# A nanobody against Paramecium ALG13

The target is the UDP-N-acetylglucosamine transferase subunit ALG13 from Paramecium, possibly one domain of it: MKQQSIFVTVGSTNFDELIKAIDNQEAQNQLKQLGYNKVVCQIGSGNYEPKTEFFRFKSSLSEDYQKADLIICHCGAGTILECLKLKKKIIVVNNDTLMNNHQMELFNALTKQQLVCGIKSTKQIQSELIDKIKESSQLKAYPLPEPNKIDSIIDSMF

The starting binder is a nanobody (VHH): QVQLQESGGGLVEAGGSLRLSCLGSGLISSFIWVGWFRQAPGKEREFVASILIDDGSTNYADSVKGRFTISRDNAKNTVYLQMSSLKPEDTAVYYCAGGDKSYREVWGQGTQVTVSS

Structure prediction before any mutation:
Amino acid sequence: MKQQSIFVTVGSTNFDELIKAIDNQEAQNQLKQLGYNKVVCQIGSGNYEPKTEFFRFKSSLSEDYQKADLIICHCGAGTILECLKLKKKIIVVNNDTLMNNHQMELFNALTKQQLVCGIKSTKQIQSELIDKIKESSQLKAYPLPEPNKIDSIIDSMF
Amino acid sequence: QVQLQESGGGLVEAGGSLRLSCLGSGLISSFIWVGWFRQAPGKEREFVASILIDDGSTNYADSVKGRFTISRDNAKNTVYLQMSSLKPEDTAVYYCAGGDKSYREVWGQGTQVTVSS
């Protein structure tokens, strides 16, 4: 079985709920069973320091995106665009405790048009994260949306 | 591995100013980022400010934005936190931290800042 990696990124935000959910021991055991033997977390300004490999800030995450087989990212427009332009498989997790209205509008716009797969709120992370990861690894036809269509939606919102 | 040491903490009255320094035992340019965190008694440690070493871009916690400024002096191998308009809520142990290219974090021992009302 090919050994795969997950990169988790939250930009400069504090998204401890996401980092705790991926770092959970049961979650890590299930990820290994799915063939994900490496998880790297970019935790930004968060307080929770995971047991997995992590760092806080870099000027460019391009190399981290390219190395990963799956990216789990906060609902940041720049992050989503960059990952999709690199044709990476992503799961977008909305942090409805921080920048609620703009990120929720973006999340809804992208998921309604089936342009990304995601988790709508922080309270759903624990119950949905591993299942979303399973779905992404089992569905080879996970759509890689056209980056210019995503660009268009993001430009209309900003 | 470069070590980080804070200095400049102390007692200051509300509304006052204080400048913290973070000195590396080796070149701070070996880090990707250097930043400041703080921890008040009974609270979790929280992010204050960070600076990326290669391009100088900065990030601030909302609670300090407009009052604190992070900066870097390459000649002195030092990162500063200039704190202005200090409030009693800013009372904490302030830690300098940096992350290197191998994902390792280095933390200083902390310096106490006490803001009296």
């Amino acid at each position: 079985m090919k050994q795969q990696s997950i990169f988790v990124t939250v930009g400069s935000t504090n998204f401890d709920e996401l980092i705790k959910a991926i770092d959970n021991q049961e979650a890590q055991n299930q990820l290994k069973q799915l063939g994900y033997n490496k998880v790297v977390c970019q935790i930004g300004s968060g307080n929770y320091e995971p047991k997995t490999e992590f760092f806080r800030f870099k000027s460019s995450l391009s190399e981290d995106y390219q190395k990963a087989d799956l990216i789990i990212c906060h609902c940041g427009a720049g992050t989503i665009l960059e990952c999709l332009k690199l044709k990476k498989k992503i799961i977008v997790v909305n942090n409805d405790t921080l920048m609620n209205n703009h990120q929720m509008e973006l999340f809804n716009a992208l998921t309604k048009q089936q342009l990304v797969c995601g988790i709508k709120s922080t309270k759903q992370i624990q119950s949905e994260l591993i299942d979303k990861i399973k779905e992404s690894s089992q569905l080879k036809a996970y759509p890689l949306p056209e980056p210019n269509k995503i660009d268009s939606i993001i430009d209309s919102m900003f | 591995q470069v070590q980080l040491q804070e200095s400049g903490g102390g007692l200051v009255e509300a509304g006052g100013s204080l400048r913290l320094s973070c000195l590396g035992s080796g070149l701070i340019s070996s880090f990707i980022w250097v930043g400041w965190f703080r921890q008040a008694p009974g609270k979790e440690r929280e992010f204050v400010a960070s600076i990326l070493i290669d391009d100088g871009s900065t990030n601030y916690a909302d609670s300090v934005k407009g009052r604190f400024t992070i900066s870097r002096d390459n000649a002195k191998n030092t990162v500063y936190l200039q704190m202005s308009s200090l409030k009693p809520e800013d009372t904490a142990v302030y830690y300098c931290a940096g992350g290197d290219k191998s994902y390792r974090e280095v933390w200083g021992q902390g310096t106490q800042v006490t803001v009296s009302s």

The site consists mostly of loops, centred on target residues E53 to S59, with target S45, N47 and E49 alongside. The nanobody meets it with its framework and its three variable loops, CDR1 to CDR3. Residues are numbered sequentially along each chain, not by an antibody scheme.

All structures and binding effects here are computed, not measured, and may be mistaken. Each candidate is compared with the working design, the best one so far.

## CDR1 and CDR2, around target F57 to S59

Problem 1. Binder S50 in CDR2 rests against the ring of target F57. What does S50->T, which adds a methyl group, do?

Solution. It is predicted to be harmless but brings no gain, so serine stays. Threonine still meets target F57. Binder N59 gains a hydrogen bond to target S12, while binder L52 leaves target F57 and binder D54 loses its hydrogen bond to target S59. These shifts may cancel out.

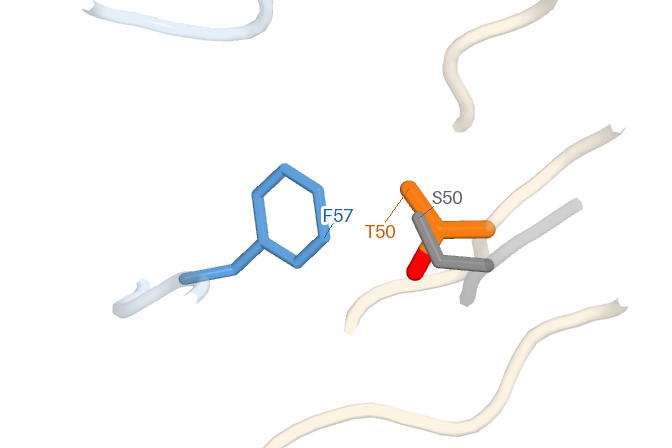
S50->T beside target F57, with the old side chain gray, the new one orange and the target's residues blue. In every panel, a dashed line is a polar contact in that particular model; the text goes by what most predictions agree on, which may be fewer bonds.

Problem 2. Binder I32 in CDR1 only grazes target F57 and K58. How does I32->D fare?

Solution. Predicted affinity increases, and D32 joins the working design. The aspartate merely brushes target F57, so direct contacts do not explain the gain. A negative charge may suit the neighbourhood of target R56 and K58 better than a hydrophobic group does.

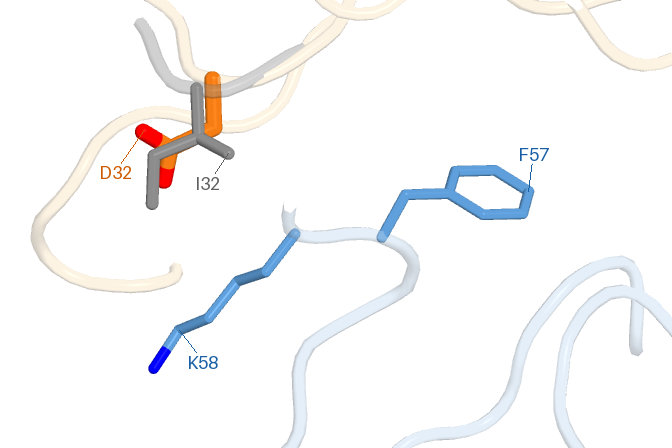
I32->D with target F57 and K58.

Problem 3. Binder D55 in CDR2 lies just within reach of target S59. What follows from D55->T?

Solution. The predicted effect is negative, and D55 stays. Threonine makes no lasting contact with the target, and binder Y103 loses its packing against target E53. The aspartate's charge may matter more than its faint contact suggests.

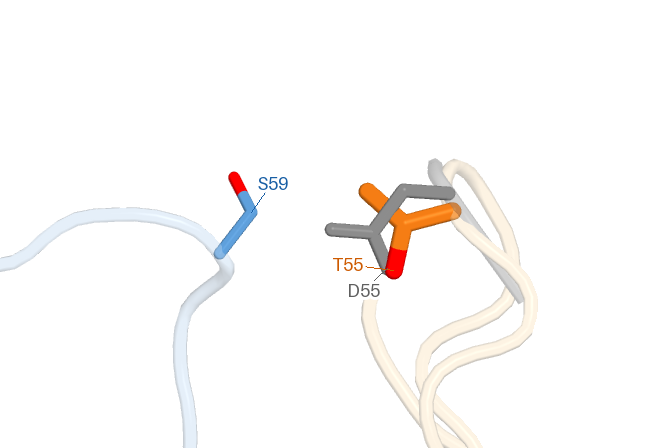
D55->T with target S59.

Problem 4. Binder S50 sits against target F57. What happens when S50->D places a carboxylate there?

Solution. The mutation is predicted to be very harmful and is dropped. The candidate cannot be placed reliably on the target, so its contacts are unknown. A plausible cause is the cost of stripping water from a negative charge next to an aromatic ring.

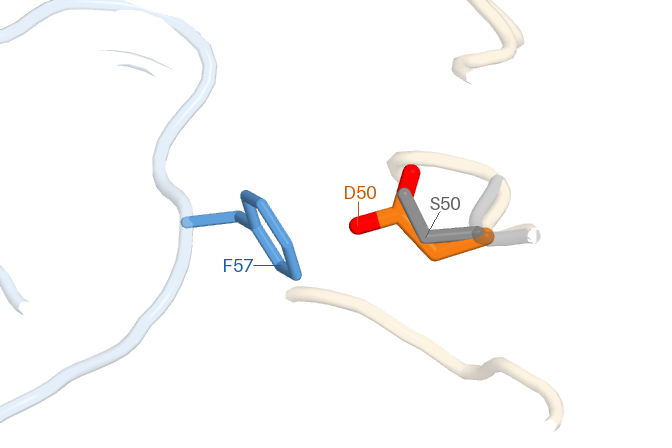
S50->D laid onto the earlier design's pose, with target F57.

Problem 5. D55->L puts a hydrophobic side chain where the binder's aspartate skims target S59. Which way does the prediction move?

Solution. Predicted affinity decreases, so the working design stands. Leucine packs against target S59, binder D32 hydrogen-bonds to that residue's backbone, and binder N59 meets target S12. However, binder L52, Y103 and E105 lose packing with target S59, E53 and F54, respectively. Those losses, or the missing charge, may outweigh the gains.

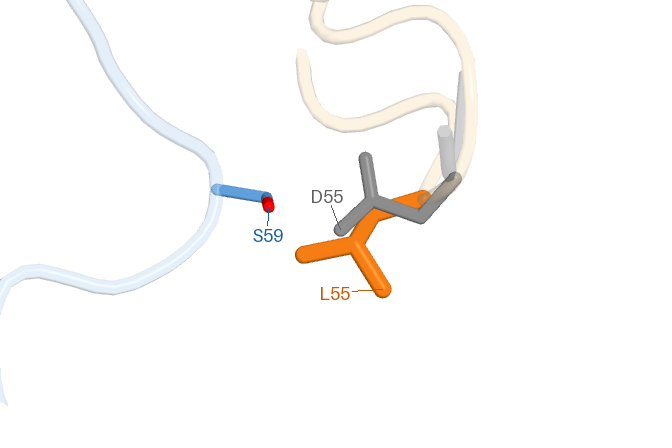
D55->L with target S59.

Problem 6. Binder F31 in CDR1 has no persistent contact with the target. Does F31->L matter?

Solution. It is predicted to be harmful, and F31 is kept. Leucine does not engage the target either, while binder E105 loses its packing against target F54. The ring may help shape CDR1, though the contacts cannot establish this.

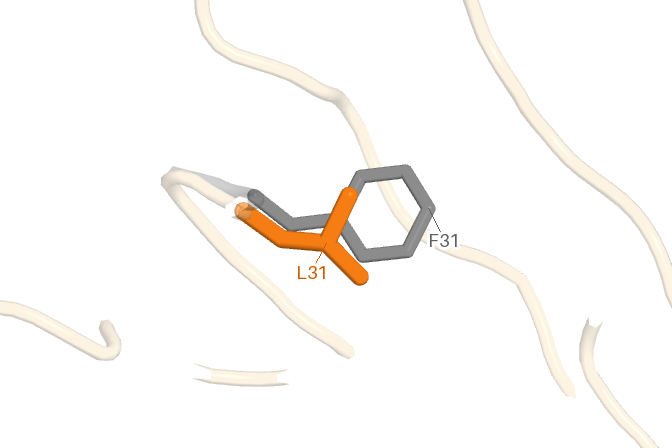
F31->L, with no target residue close enough to draw.

## CDR3, near target E53 to K58

Problem 7. In the working design, binder Y103 lies against target E53, F54 and F55. What is the effect of removing its hydroxyl with Y103->F?

Solution. The predicted effect is strongly negative, and tyrosine stays. No dependable binding arrangement emerges. Y103 hydrogen-bonds to target K58 in the starting design, so its hydroxyl may help to locate the loop.

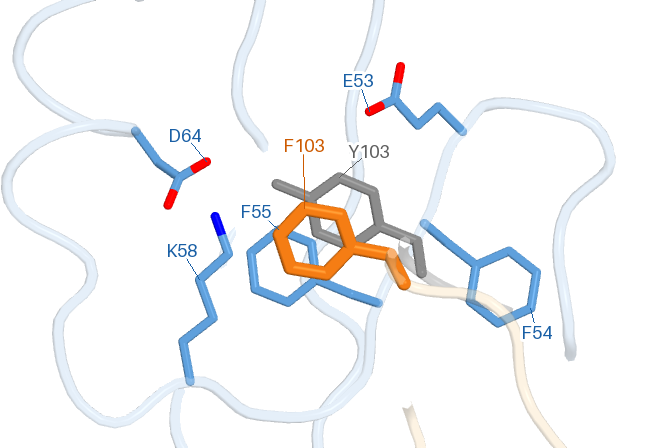
Y103->F with target E53, F54, F55, K58 and D64.

Problem 8. Binder K101 holds no stable contact with the target. What does reversing its charge with K101->E do?

Solution. Predicted affinity falls, and the candidate is set aside. Glutamate comes just within reach of target K58 but forms no salt bridge. The contacts offer no clear reason for the decline.

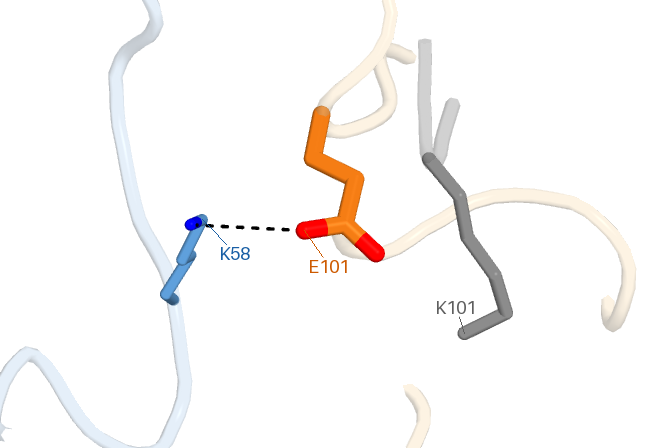
K101->E with target K58.

## The CDR1 and CDR2 side of the interface

Problem 9. Binder D32 makes only glancing contact with target F57. How does the longer, nonpolar side chain of D32->M compare?

Solution. Predicted affinity decreases sharply, so D32 remains. The modelled complex is too uncertain to read for contacts. Both isoleucine and methionine trail aspartate here, which suggests a preference for a small polar or acidic residue.

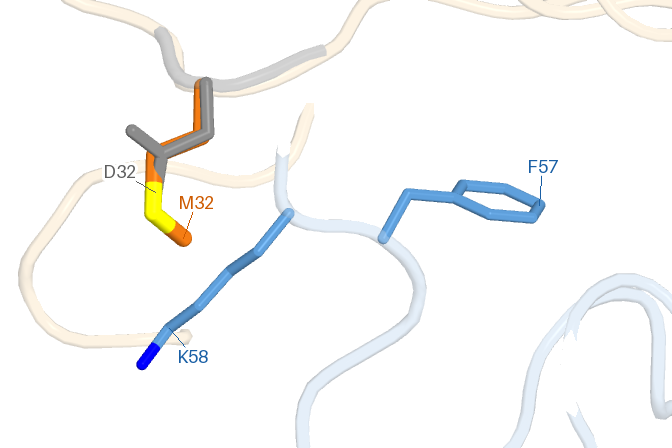
D32->M laid onto the earlier design's pose, with target F57 and K58.

Problem 10. Binder D55 lightly touches target S59. What comes of D55->R, a long, positively charged replacement?

Solution. This is predicted to be very harmful and is not kept. Arginine packs against target S59 and hydrogen-bonds to its backbone, and binder N59 meets target S12. Meanwhile, binder L52 parts from target S59, and binder Y103 from target E53. Neutral replacements hurt and a positive one hurts more, so charge probably matters, perhaps because target K58 is nearby.

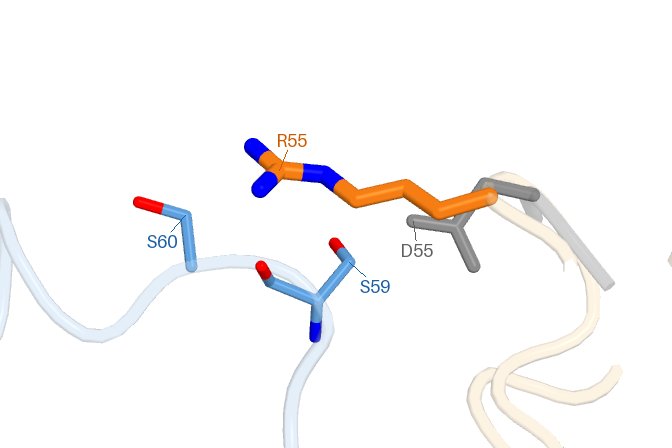
D55->R with target S59 and S60.

Problem 11. Binder S50 offers a small side chain to target F57. What does S50->H change?

Solution. The predicted effect is positive, and the working design now carries H50 as well as D32. Histidine packs against the same target ring. It probably offers a broader surface than serine or threonine and, being usually neutral, avoids the penalty suspected for aspartate.

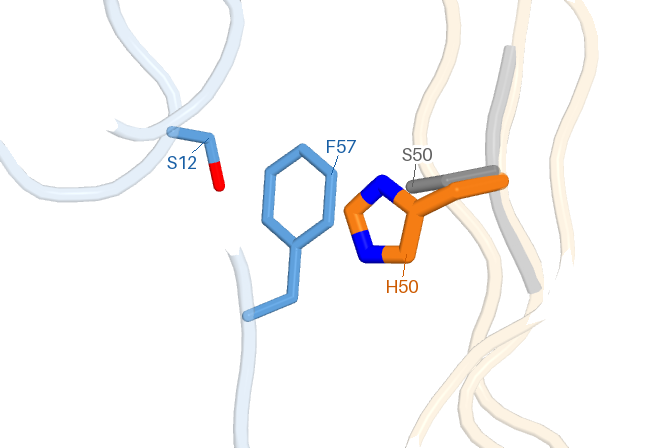
S50->H with target S12 and F57.

## CDR3 and the target's charged residues

Problem 12. Binder E105 packs against target F54 and R56 and forms a salt bridge with the latter, but it also sits near the like charge of target E49. What is the net effect of E105->Q?

Solution. Predicted affinity is about unchanged, and E105 stays. Glutamine hydrogen-bonds to target E49 and R56, while binder Y103 loses its hold on target K58. Relief from repulsion and the new hydrogen bonds may offset the lost salt bridge.

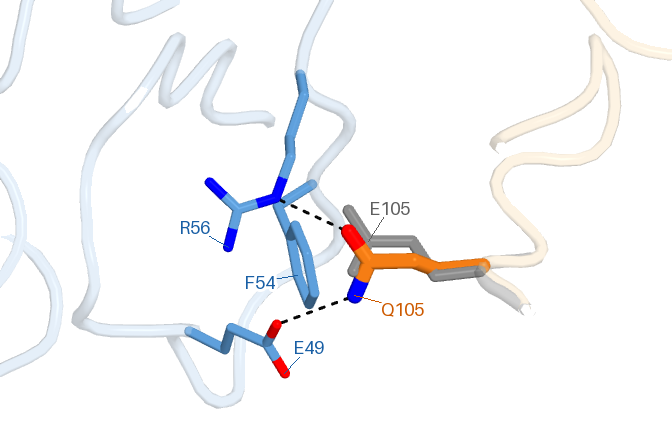
E105->Q with target E49, F54 and R56.

Problem 13. Binder Y103 now rests on target E53, F55 and K58 and hydrogen-bonds to target K58 and D64. How does Y103->I fare?

Solution. Predicted affinity drops steeply, and the mutation is discarded. Isoleucine packs against target E53 and F54 but makes none of those hydrogen bonds. A short, branched side chain seems unable to span this patch.

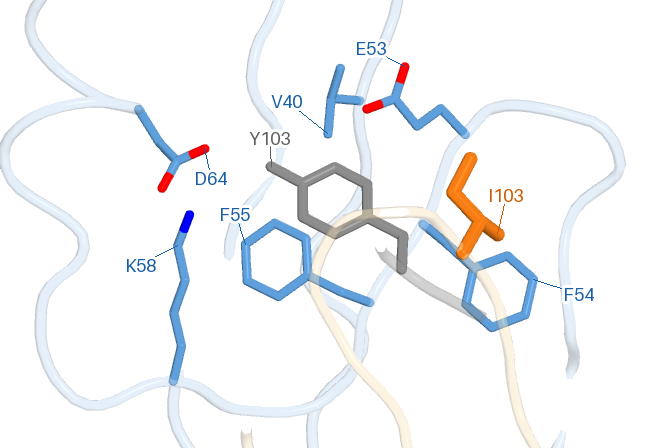
Y103->I with target V40, E53, F54, F55, K58 and D64.

Problem 14. Binder K101 still has no settled partner on the target. What does K101->E do with H50 now in the binder?

Solution. This time it is predicted to be harmless, though without benefit, so lysine stays. Glutamate finds no steady partner either. Binder Y103 gains packing with target V40 and loses its packing and hydrogen bond with target K58. The contrast with candidate 8 suggests that a mutation's effect depends on the rest of the design.

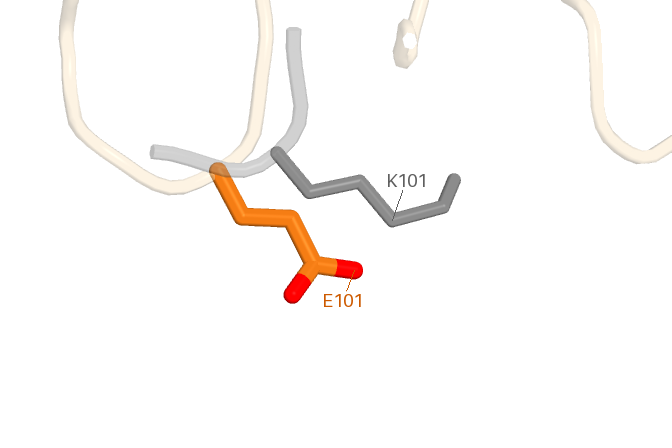
K101->E, with no target residue near enough to show.

Problem 15. Binder Y103 spans target E53, F55, K58 and D64. What happens with the flexible side chain of Y103->M?

Solution. The predicted effect is strongly negative, and Y103 is retained. Methionine keeps the packing with target E53 and F55 but loses the links to target K58 and D64. Elsewhere, binder D54 meets target S59, and binder E44 nears the like charge of target D16. Phenylalanine, isoleucine and methionine all lack tyrosine's hydroxyl, which is the likely common cause.

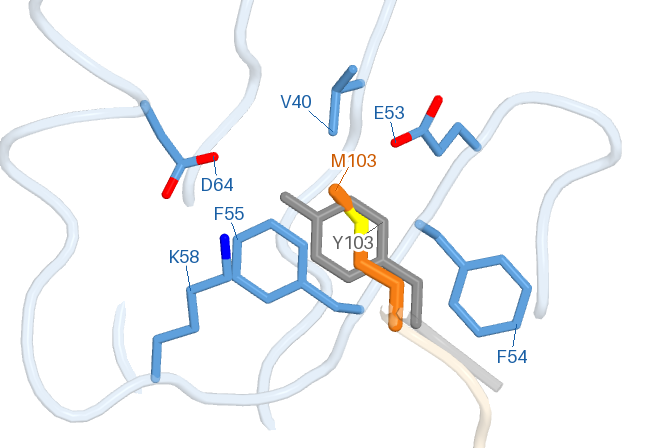
Y103->M with target V40, E53, F54, F55, K58 and D64.

## CDR2 against the target loop

Problem 16. Binder L52 lies along target F57, K58 and S59. What does the larger side chain of L52->W do?

Solution. It is predicted to be very harmful, so leucine stays. Tryptophan touches the same residues, and new hydrogen bonds involving backbone atoms link binder W33, F47 and N59 to target F57, N47 and S12, respectively. Yet binder E44 and R45 lose their hydrogen bonds to target N47, and binder Y103 leaves target E53. The extra bulk probably shifts the whole nanobody into a poorer fit.

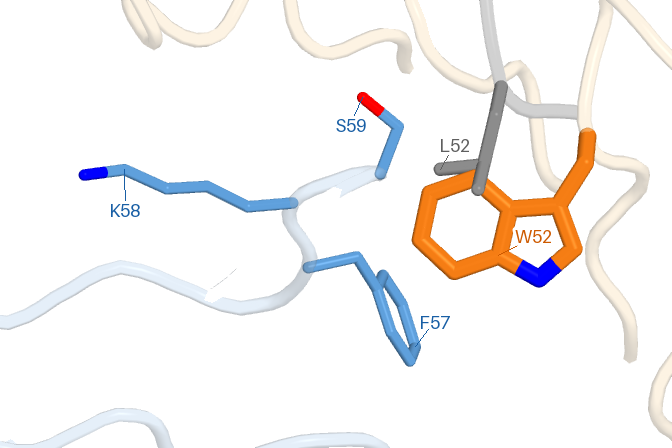
L52->W with target F57, K58 and S59.

## The whole interface

The best design is candidate 11, carrying I32->D/S50->H: QVQLQESGGGLVEAGGSLRLSCLGSGLISSFDWVGWFRQAPGKEREFVAHILIDDGSTNYADSVKGRFTISRDNAKNTVYLQMSSLKPEDTAVYYCAGGDKSYREVWGQGTQVTVSS

Its predicted binding is far better than that of the starting design, and its interface is modelled with confidence.

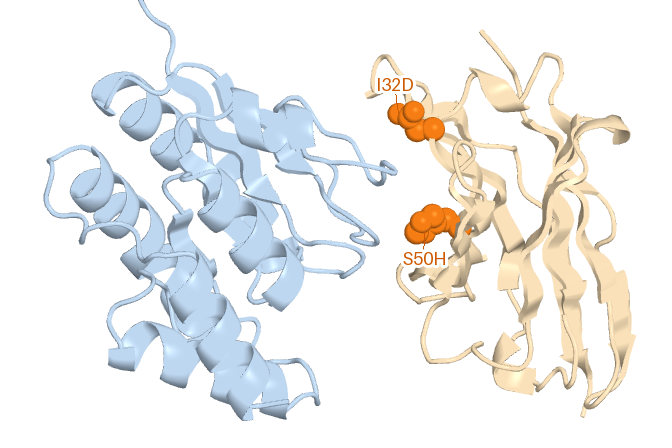
The final complex, with the target pale blue, the binder pale orange and the side chains that differ from the start as orange spheres.

The predictions favor a binder that surrounds target F57 with W33, F47, H50 and L52, and meets target R56 with W33, F37 and E105. In the binder's framework, E44 and R45 hydrogen-bond to target N47, and R45 forms a salt bridge with target E49. The framework contacts and binder W33 are untested by mutation.

Among the binder positions tested, the predictions favor tyrosine at 103 for both packing and hydrogen bonding, histidine at 50 against the target's ring, and a moderately sized leucine at 52. They prefer aspartate at 32 and 55 and phenylalanine at 31, although these make little or no contact. Position 105 accepts glutamate or glutamine, and reversing the charge at 101 brings no benefit.

They disfavor aspartate at 50, extra bulk at 52, hydrophobic residues at 32, loss of the negative charge at 55 (above all its reversal), and any tested replacement of Y103.